Varying a nanobody against the ribonuclease VapC

The target was VapC from Pseudomonadota, possibly a single domain of the protein: MTFVPDASIAAAWVLPDEDAPLADSALDRLGAETAKVPNVFWHELRNLLLTAQRRGRIDQRHADASIARLRLLPIMCPGETDDLQVMSLARSHQLTAYDASYLALAIREGCALVSLDRRLTGSAAAEGVPAFS

The starting binder was a nanobody of 122 residues, numbered sequentially along the chain: QVQLQESGGGLVQAGGSLRLSCAASGNNFVIYLMGWYRQAPGKEREFVASILGNGGTNYADSVKGRFTISRDNAKNTVYLQMNSLKPEDTAVYYCAVLGYSRSPRRILKEYWGQGTQVTVSS

Structure prediction before any mutation:
């Protein structure tokens, strides 16, 4: 079994001030499952951690250790998404290209997309992506 | 809270072998990765080997071919078989796990053992 987490879900696994029961549920699933992510996931995650550092939520050692820890988890990047599909989904659902990349991957893999973003999860439901349970 | 107990260290002649073990115990926790690090006097702690729950392994270049890491998931125990030991392998060896406790928030953390001394005489 597998699922597609967005970067904010994974950030909650290493940021102590994030109260995210959905992220906790996703982390529990990684004990038996792998996660799949688009290429942009790691770029967004680094940016989230740098932003947290600049705002004083974490220090540099925490940010660097967090990236190293996340790299040890079974999070796979199965390759490039279809540009035409990403652009089509972004237009149809009023998503950024980044968010559309997660949706496109979830559709391709036939697996749940895990996100706190209501527009992204609503778009996934409209495309027939399985609910994360 | 997870607790780690290392054993198997000691004094051995160069060319000899030792087997380290580390048992992880505690309630309501998940372990993703178990591994070994070492620290020689006056040096920084360095990575030795690690093993995932599915059996995937990683080794430092300095120990490849001589050390073998293995894991018993039923016992939450990791082993390090050290063969062809050299004086430069002399160090305190630390067991480490990456995981989380199922407390109110599931935060990914590293947990460390107290270490076991390995001394290799020439």
């Amino acid at each position: 079994m597998t699922f597609v987490p967005d970067a904010s879900i994974a950030a909650a696994w290493v940021l102590p001030d994030e109260d995210a029961p959905l992220a906790d549920s996703a982390l529990d699933r990684l004990g038996a499952e792998t996660a799949k992510v688009p290429n942009v996931f790691w770029h967004e995650l680094r940016n989230l951690l740098l932003t947290a550092q600049r705002r004083g939520r974490i220090d540099q050692r925490h940010a660097d250790a967090s990236i190293a820890r996340l790299r040890l988890l079974p999070i796979m990047c199965p390759g490039e998404t279809d540009d035409l599909q990403v652009m089509s989904l972004a237009r149809s659902h009023q998503l950024t290209a980044y968010d559309a990349s997660y949706l496109a991957l979830a559709i391709r893999e036939g697996c749940a997309l895990v996100s706190l973003d209501r527009r992204l999860t609503g778009s996934a439901a409209a495309e027939g992506v399985p609910a994360f349970s | 809270q997870v607790q780690l107990q290392e054993s198997g260290g000691g004094l051995v002649q160069a060319g000899g072998s030792l087997r380290l073990s580390c048992a992880a115990s505690g309630n309501n926790f998940v372990i993703y990765l178990m591994g070994w690090y070492r620290q020689a006097p006056g040096k920084e702690r360095e990575f030795v080997a690690s093993i995932l729950g599915n059996g995937g392994t990683n080794y430092a270049d300095s120990v490849k071919g001589r050390f073998t890491i293995s894991r018993d998931n039923a016992k939450n125990t990791v082993y390090l078989q050290m063969n062809s030991l050299k004086p430069e392998d002399t160090a305190v060896y630390y067991c480490a796990v990456l995981g989380y406790s199922r407390s109110p928030r599931r935060i990914l953390k590293e947990y460390w053992g107290q270490g076991t001394q390995v001394t290799v005489s020439s």

The site combined a largely hydrophobic helical surface (Trp13, Val14, Leu27, Leu72 and adjoining Leu73) with an acidic stretch comprising the loop from Leu15 to Asp19 and helical Asp24 and Asp28. From the binder's CDR1, Tyr32 and Leu33 met the leucines. From CDR3, Leu98 and Leu108 lay against target Arg69 and nearby leucines, while Tyr100, Arg105 and Arg106 engaged the acidic stretch. Nobody measured binding; every structure and outcome here came from a prediction model.

1. When L98Q+R105K was introduced into the starting design, predicted binding was greatly weakened. Binder Leu98 had rested against target Arg69 and Leu72, while Arg105 had formed a salt bridge with Asp24 and hydrogen bonds to the backbone of Ala12 and Glu18. Glutamine is more polar than leucine, and lysine offers fewer hydrogen-bond donors than arginine, but the variant could not be placed reliably and neither swap could be singled out.

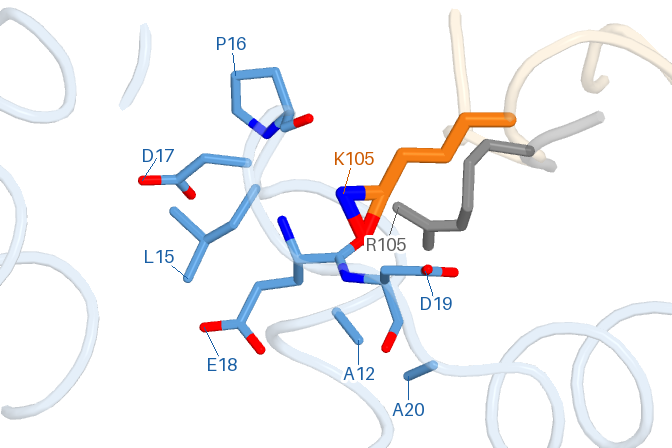
R105K beside target Ala12 and Leu15 to Ala20, with the old side chain gray, the new one orange and target residues blue. Throughout, dashed lines are the polar contacts of just the one model drawn; some don't hold up in repeat predictions, and the text doesn't count them.

2. With R105H, the binder's predicted affinity rose. Histidine gave up the salt bridge to target Asp24 but lay along Pro16 to Asp19, hydrogen-bonding to the backbone of Leu15, Pro16 and Glu18. The binder's own backbone at positions 105 and 106 also bonded to Asp24. A compact polar ring apparently suited this loop better than a long charged chain, and the variant became the best design so far.

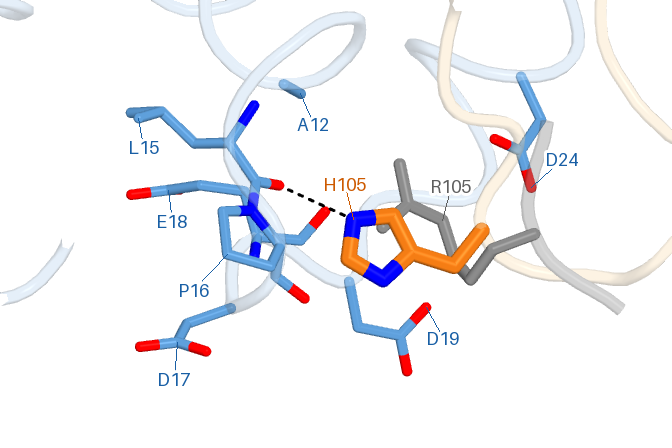
R105H with target Ala12, Leu15 to Asp19, and Asp24.

3. L98F+S103H likely made a far looser binder than the best design so far. Binder Leu98 had sat against target Arg69 and Leu72, whereas Ser103 had only grazed Asp24. Both replacements were bulkier and might have crowded the interface, but the model found no trustworthy arrangement in which to check this.

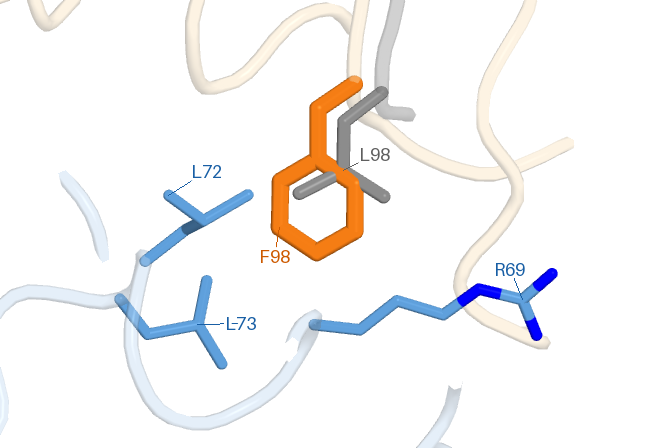
L98F near target Arg69, Leu72 and Leu73.

4. Introducing L98R+S103I sharply weakened predicted binding. The binder shifted on the target: Arg98 kept the contact with target Leu72 but lost Arg69, and Ile103 found no lasting partner. Binder His105 lost its bonds to Leu15 and Pro16, and Leu33 left Leu72, although Tyr32 and Arg106 made new contacts. Repulsion between Arg98 and target Arg69 was a plausible cause, but the paired swap left that unproven.

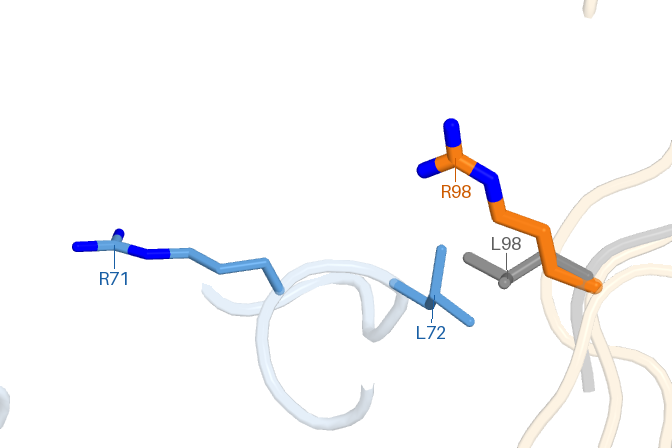
L98R near target Arg71 and Leu72, with the old binder laid onto the new pose.

5. The swap Y32L raised the computed affinity. Binder Tyr32 had touched target Leu27 and Leu73 and hydrogen-bonded to the Leu27 backbone, whereas leucine kept only Leu73. Elsewhere, however, binder Leu52 reached Pro74, Tyr100 settled against Asp28, and Leu108 met Trp13. The smaller side chain may have let the surrounding surfaces fit more closely, outweighing the lost bond. This swap was kept alongside R105H.

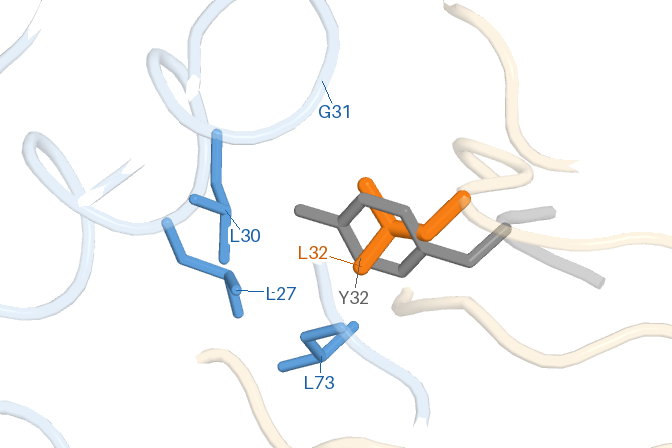
Y32L among target Leu27, Leu30, Gly31 and Leu73.

6. S103R+H105N was predicted to make the binder much looser. Neither new residue held on to the target, so the bonds from binder His105 to the acidic loop vanished, and Arg106 lost its backbone bond to Asp24 and its packing against Asp28. Gains at binder Leu32, Asn54 and Ile107 did not compensate. Losing the histidine probably mattered, though Arg103 could also have contributed.

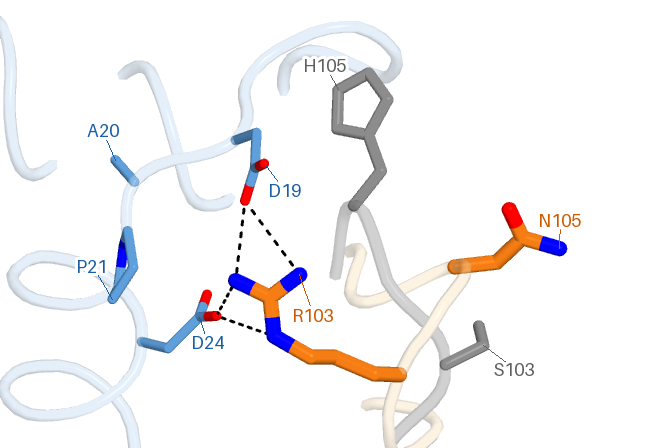
S103R+H105N near target Asp19, Ala20, Pro21 and Asp24, with the old binder laid onto the new pose.

7. When H105G was introduced, modelled binding was weakened. Glycine, having no side chain, merely brushed target Glu18 where histidine had followed the loop and bonded to its backbone. Binder Arg106 also lost its packing against Asp28, while Ile107 gained Leu15. As a lone swap, this supported a real contribution from the histidine side chain in the model.

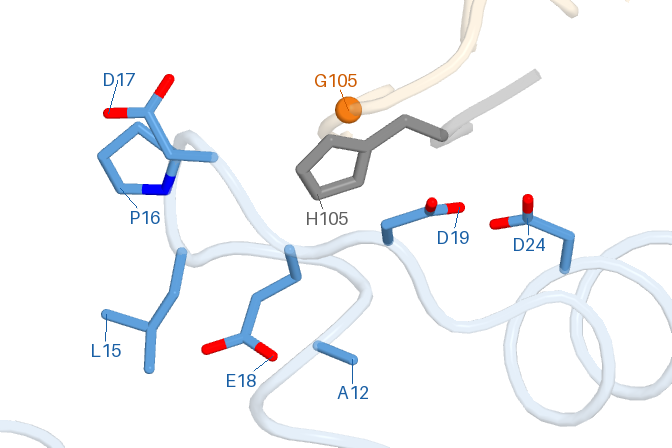
H105G with target Ala12, Leu15 to Asp19, and Asp24.

8. With H105Y, predicted affinity fell steeply. Tyrosine still lay against target Glu18 and Asp19 but made none of histidine's hydrogen bonds, and a new contact between binder Leu108 and target Val14 did not make up for them. A ring alone was thus insufficient: the loop seemed to favor histidine's size and the placement of its nitrogens.

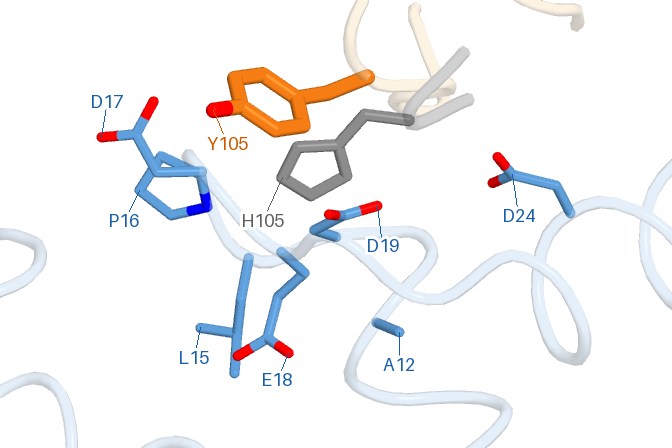
H105Y with target Ala12, Leu15 to Asp19, and Asp24.

9. L33Y+I107L likely made the binder tighter. Binder Tyr33 retained the contact with target Leu72, and Leu107 nestled against Val14 and Pro16, which isoleucine had only skimmed. Binder Leu32 reached Leu27, and Asn54 gained a backbone-to-backbone bond with Gly31 and contact with Ala32, while Glu110 lost its packing against Arg69. Leucine's different branching may have fitted the hydrophobic patch better, but the credit could not be divided. Both swaps joined the best design so far.

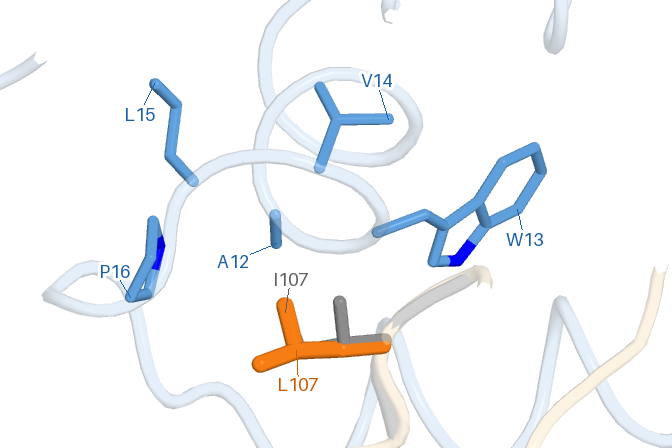
I107L beside target Ala12, Trp13, Val14, Leu15 and Pro16.

10. Adding R106S+L108F greatly weakened predicted binding. Binder Arg106 had formed salt bridges with target Asp24 and Asp28, whereas serine only grazed Trp13. Phe108 spread across Val14, Leu27, Arg69, Leu70 and Leu73 but lacked the backbone bond that Leu108 had made with Trp13. Broader hydrophobic contact apparently could not replace these polar anchors, though either swap might have driven the loss.

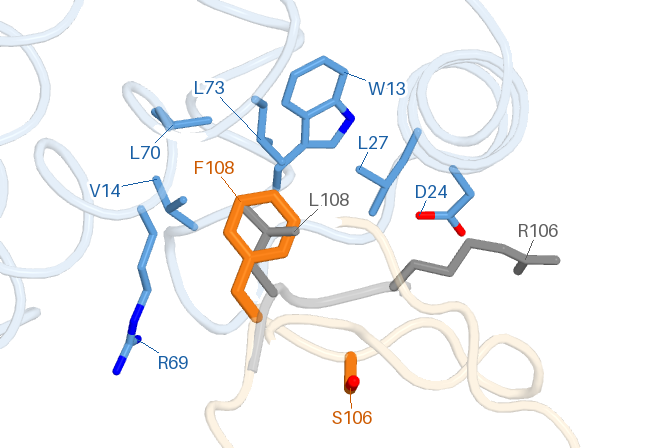
R106S+L108F with target Trp13, Val14, Asp24, Leu27, Arg69, Leu70 and Leu73.

11. The swap Y100K caused a large fall in expected affinity. Binder Tyr100 had lain against target Leu27 and Asp28 and hydrogen-bonded to the latter. Lysine might seem a natural partner for aspartate, yet the model produced no dependable complex. The ring's shape may have mattered more than a complementary charge.

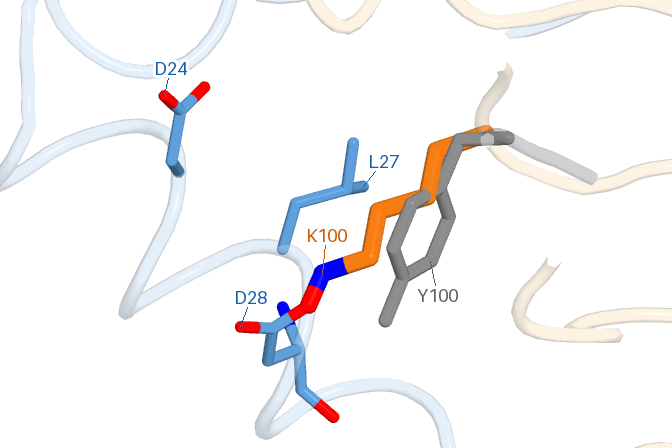
Y100K near target Asp24, Leu27 and Asp28.

12. Y33E likely made a far looser binder. Glutamate hardly reached target Leu72, which the tyrosine had covered, and binder Asn54 lost its hold on Gly31 and Ala32, although Leu108 gained Arg69. Leucine and tyrosine had both served at position 33, suggesting that this spot needed a nonpolar surface and tolerated a carboxylate poorly.

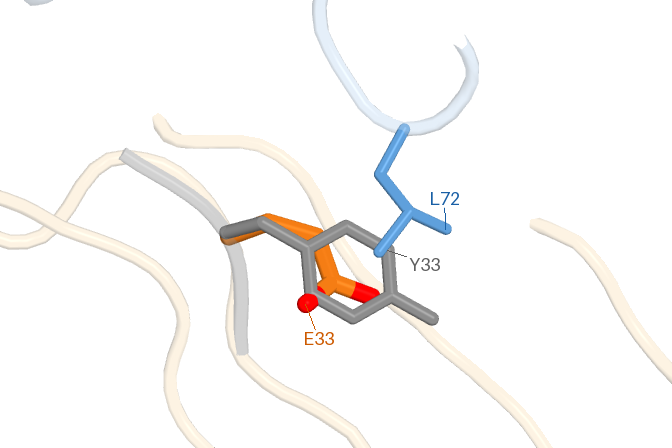
Y33E next to target Leu72.

13. When L52E was introduced, binding was predicted to weaken. Binder Leu52, in CDR2, had rested on target Pro74, whereas glutamate made only glancing contact with Leu72, Leu73 and Pro74. The backbone bond from binder Asn54 to Gly31 also disappeared. These nonpolar target side chains probably offered the charge nothing in exchange for shedding water.

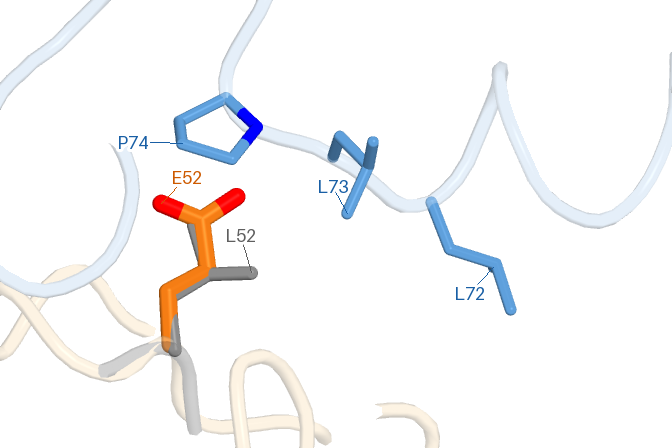
L52E near target Leu72, Leu73 and Pro74.

14. With Y100T, computed affinity dropped sharply. Threonine still touched target Leu27 but lost both the packing and the hydrogen bond with Asp28. Neighboring contacts rearranged, with binder Asn54 trading Gly31 and Ala32 for Thr34, and Leu98 leaving Leu73. Together with the lysine variant, this suggested that position 100 needed both a broad ring and a hydroxyl held far enough out.

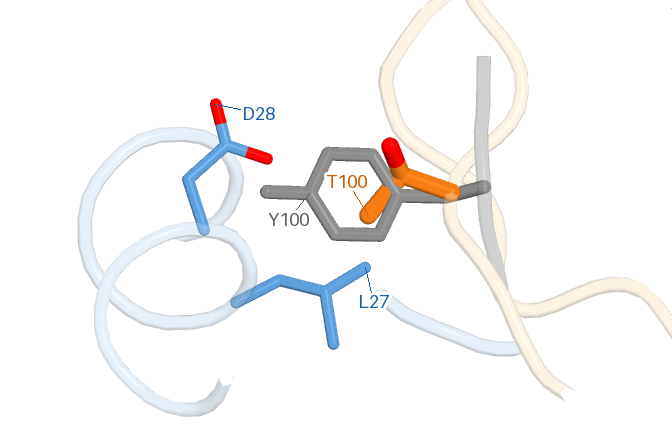
Y100T with target Leu27 and Asp28.

15. N54I likely made the binder neither tighter nor looser. Binder Asn54 had touched target Ala32 and bonded backbone to backbone with Gly31; isoleucine lost that bond but lay against Ala32, Glu33 and Pro74. The added packing may have roughly balanced the loss, and the swap was not carried forward.

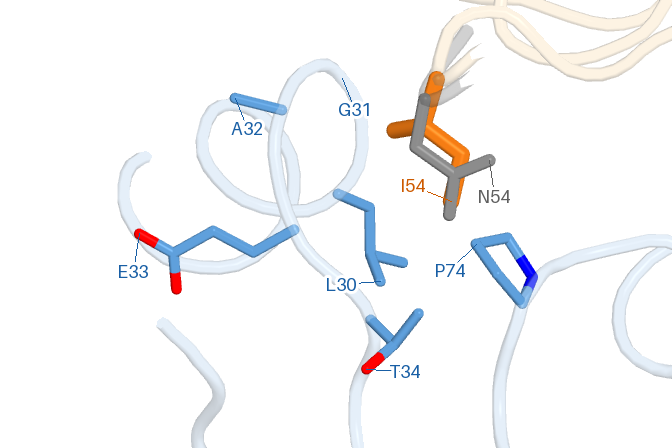
N54I near target Leu30 to Thr34 and Pro74.

The best design overall carried Y32L+L33Y+R105H+I107L, had a confidently modelled interface, and was predicted to bind far better than the start: QVQLQESGGGLVQAGGSLRLSCAASGNNFVILYMGWYRQAPGKEREFVASILGNGGTNYADSVKGRFTISRDNAKNTVYLQMNSLKPEDTAVYYCAVLGYSRSPHRLLKEYWGQGTQVTVSS

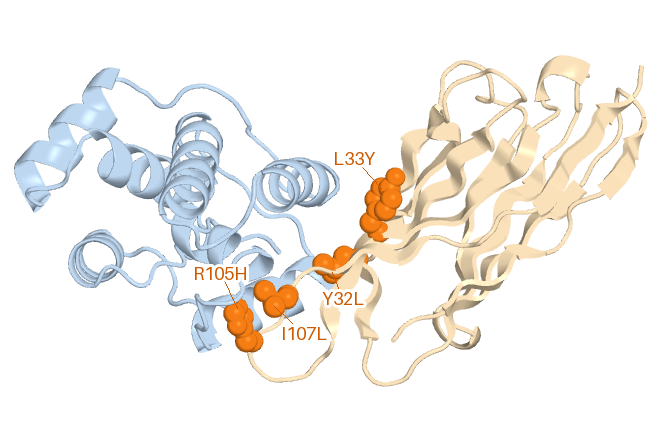
The whole final complex, with the target pale blue, the binder pale orange and side chains that differ from the start as orange spheres.

On the acidic side of this target, the predictions favored precise hydrogen bonding over simply adding positive charge. Binder position 105 did best as histidine, bonded to the backbone of the target loop, with arginine, glycine and tyrosine all poorer. Position 100 favored tyrosine spanning target Leu27 and Asp28, and tolerated neither lysine nor threonine. Arg106 supplied the salt bridges to target Asp24 and Asp28, although it was never changed alone.

On the hydrophobic side, the predictions favored well-fitted nonpolar surfaces: binder Leu32 against target Leu27 and Leu73, Leu52 against Pro74, and, as a pair, Tyr33 against Leu72 and Leu107 against Val14 and Pro16. Binder Leu98, beside Arg69, Leu72 and Leu73, and Leu108, with its backbone bond to Trp13, looked worth preserving, though they too were only replaced in double swaps. Position 54 accepted either asparagine or isoleucine. The clearest things to avoid were glutamate at binder positions 33 and 52, and swaps that gave up the hydrogen bonds of Tyr100 or His105.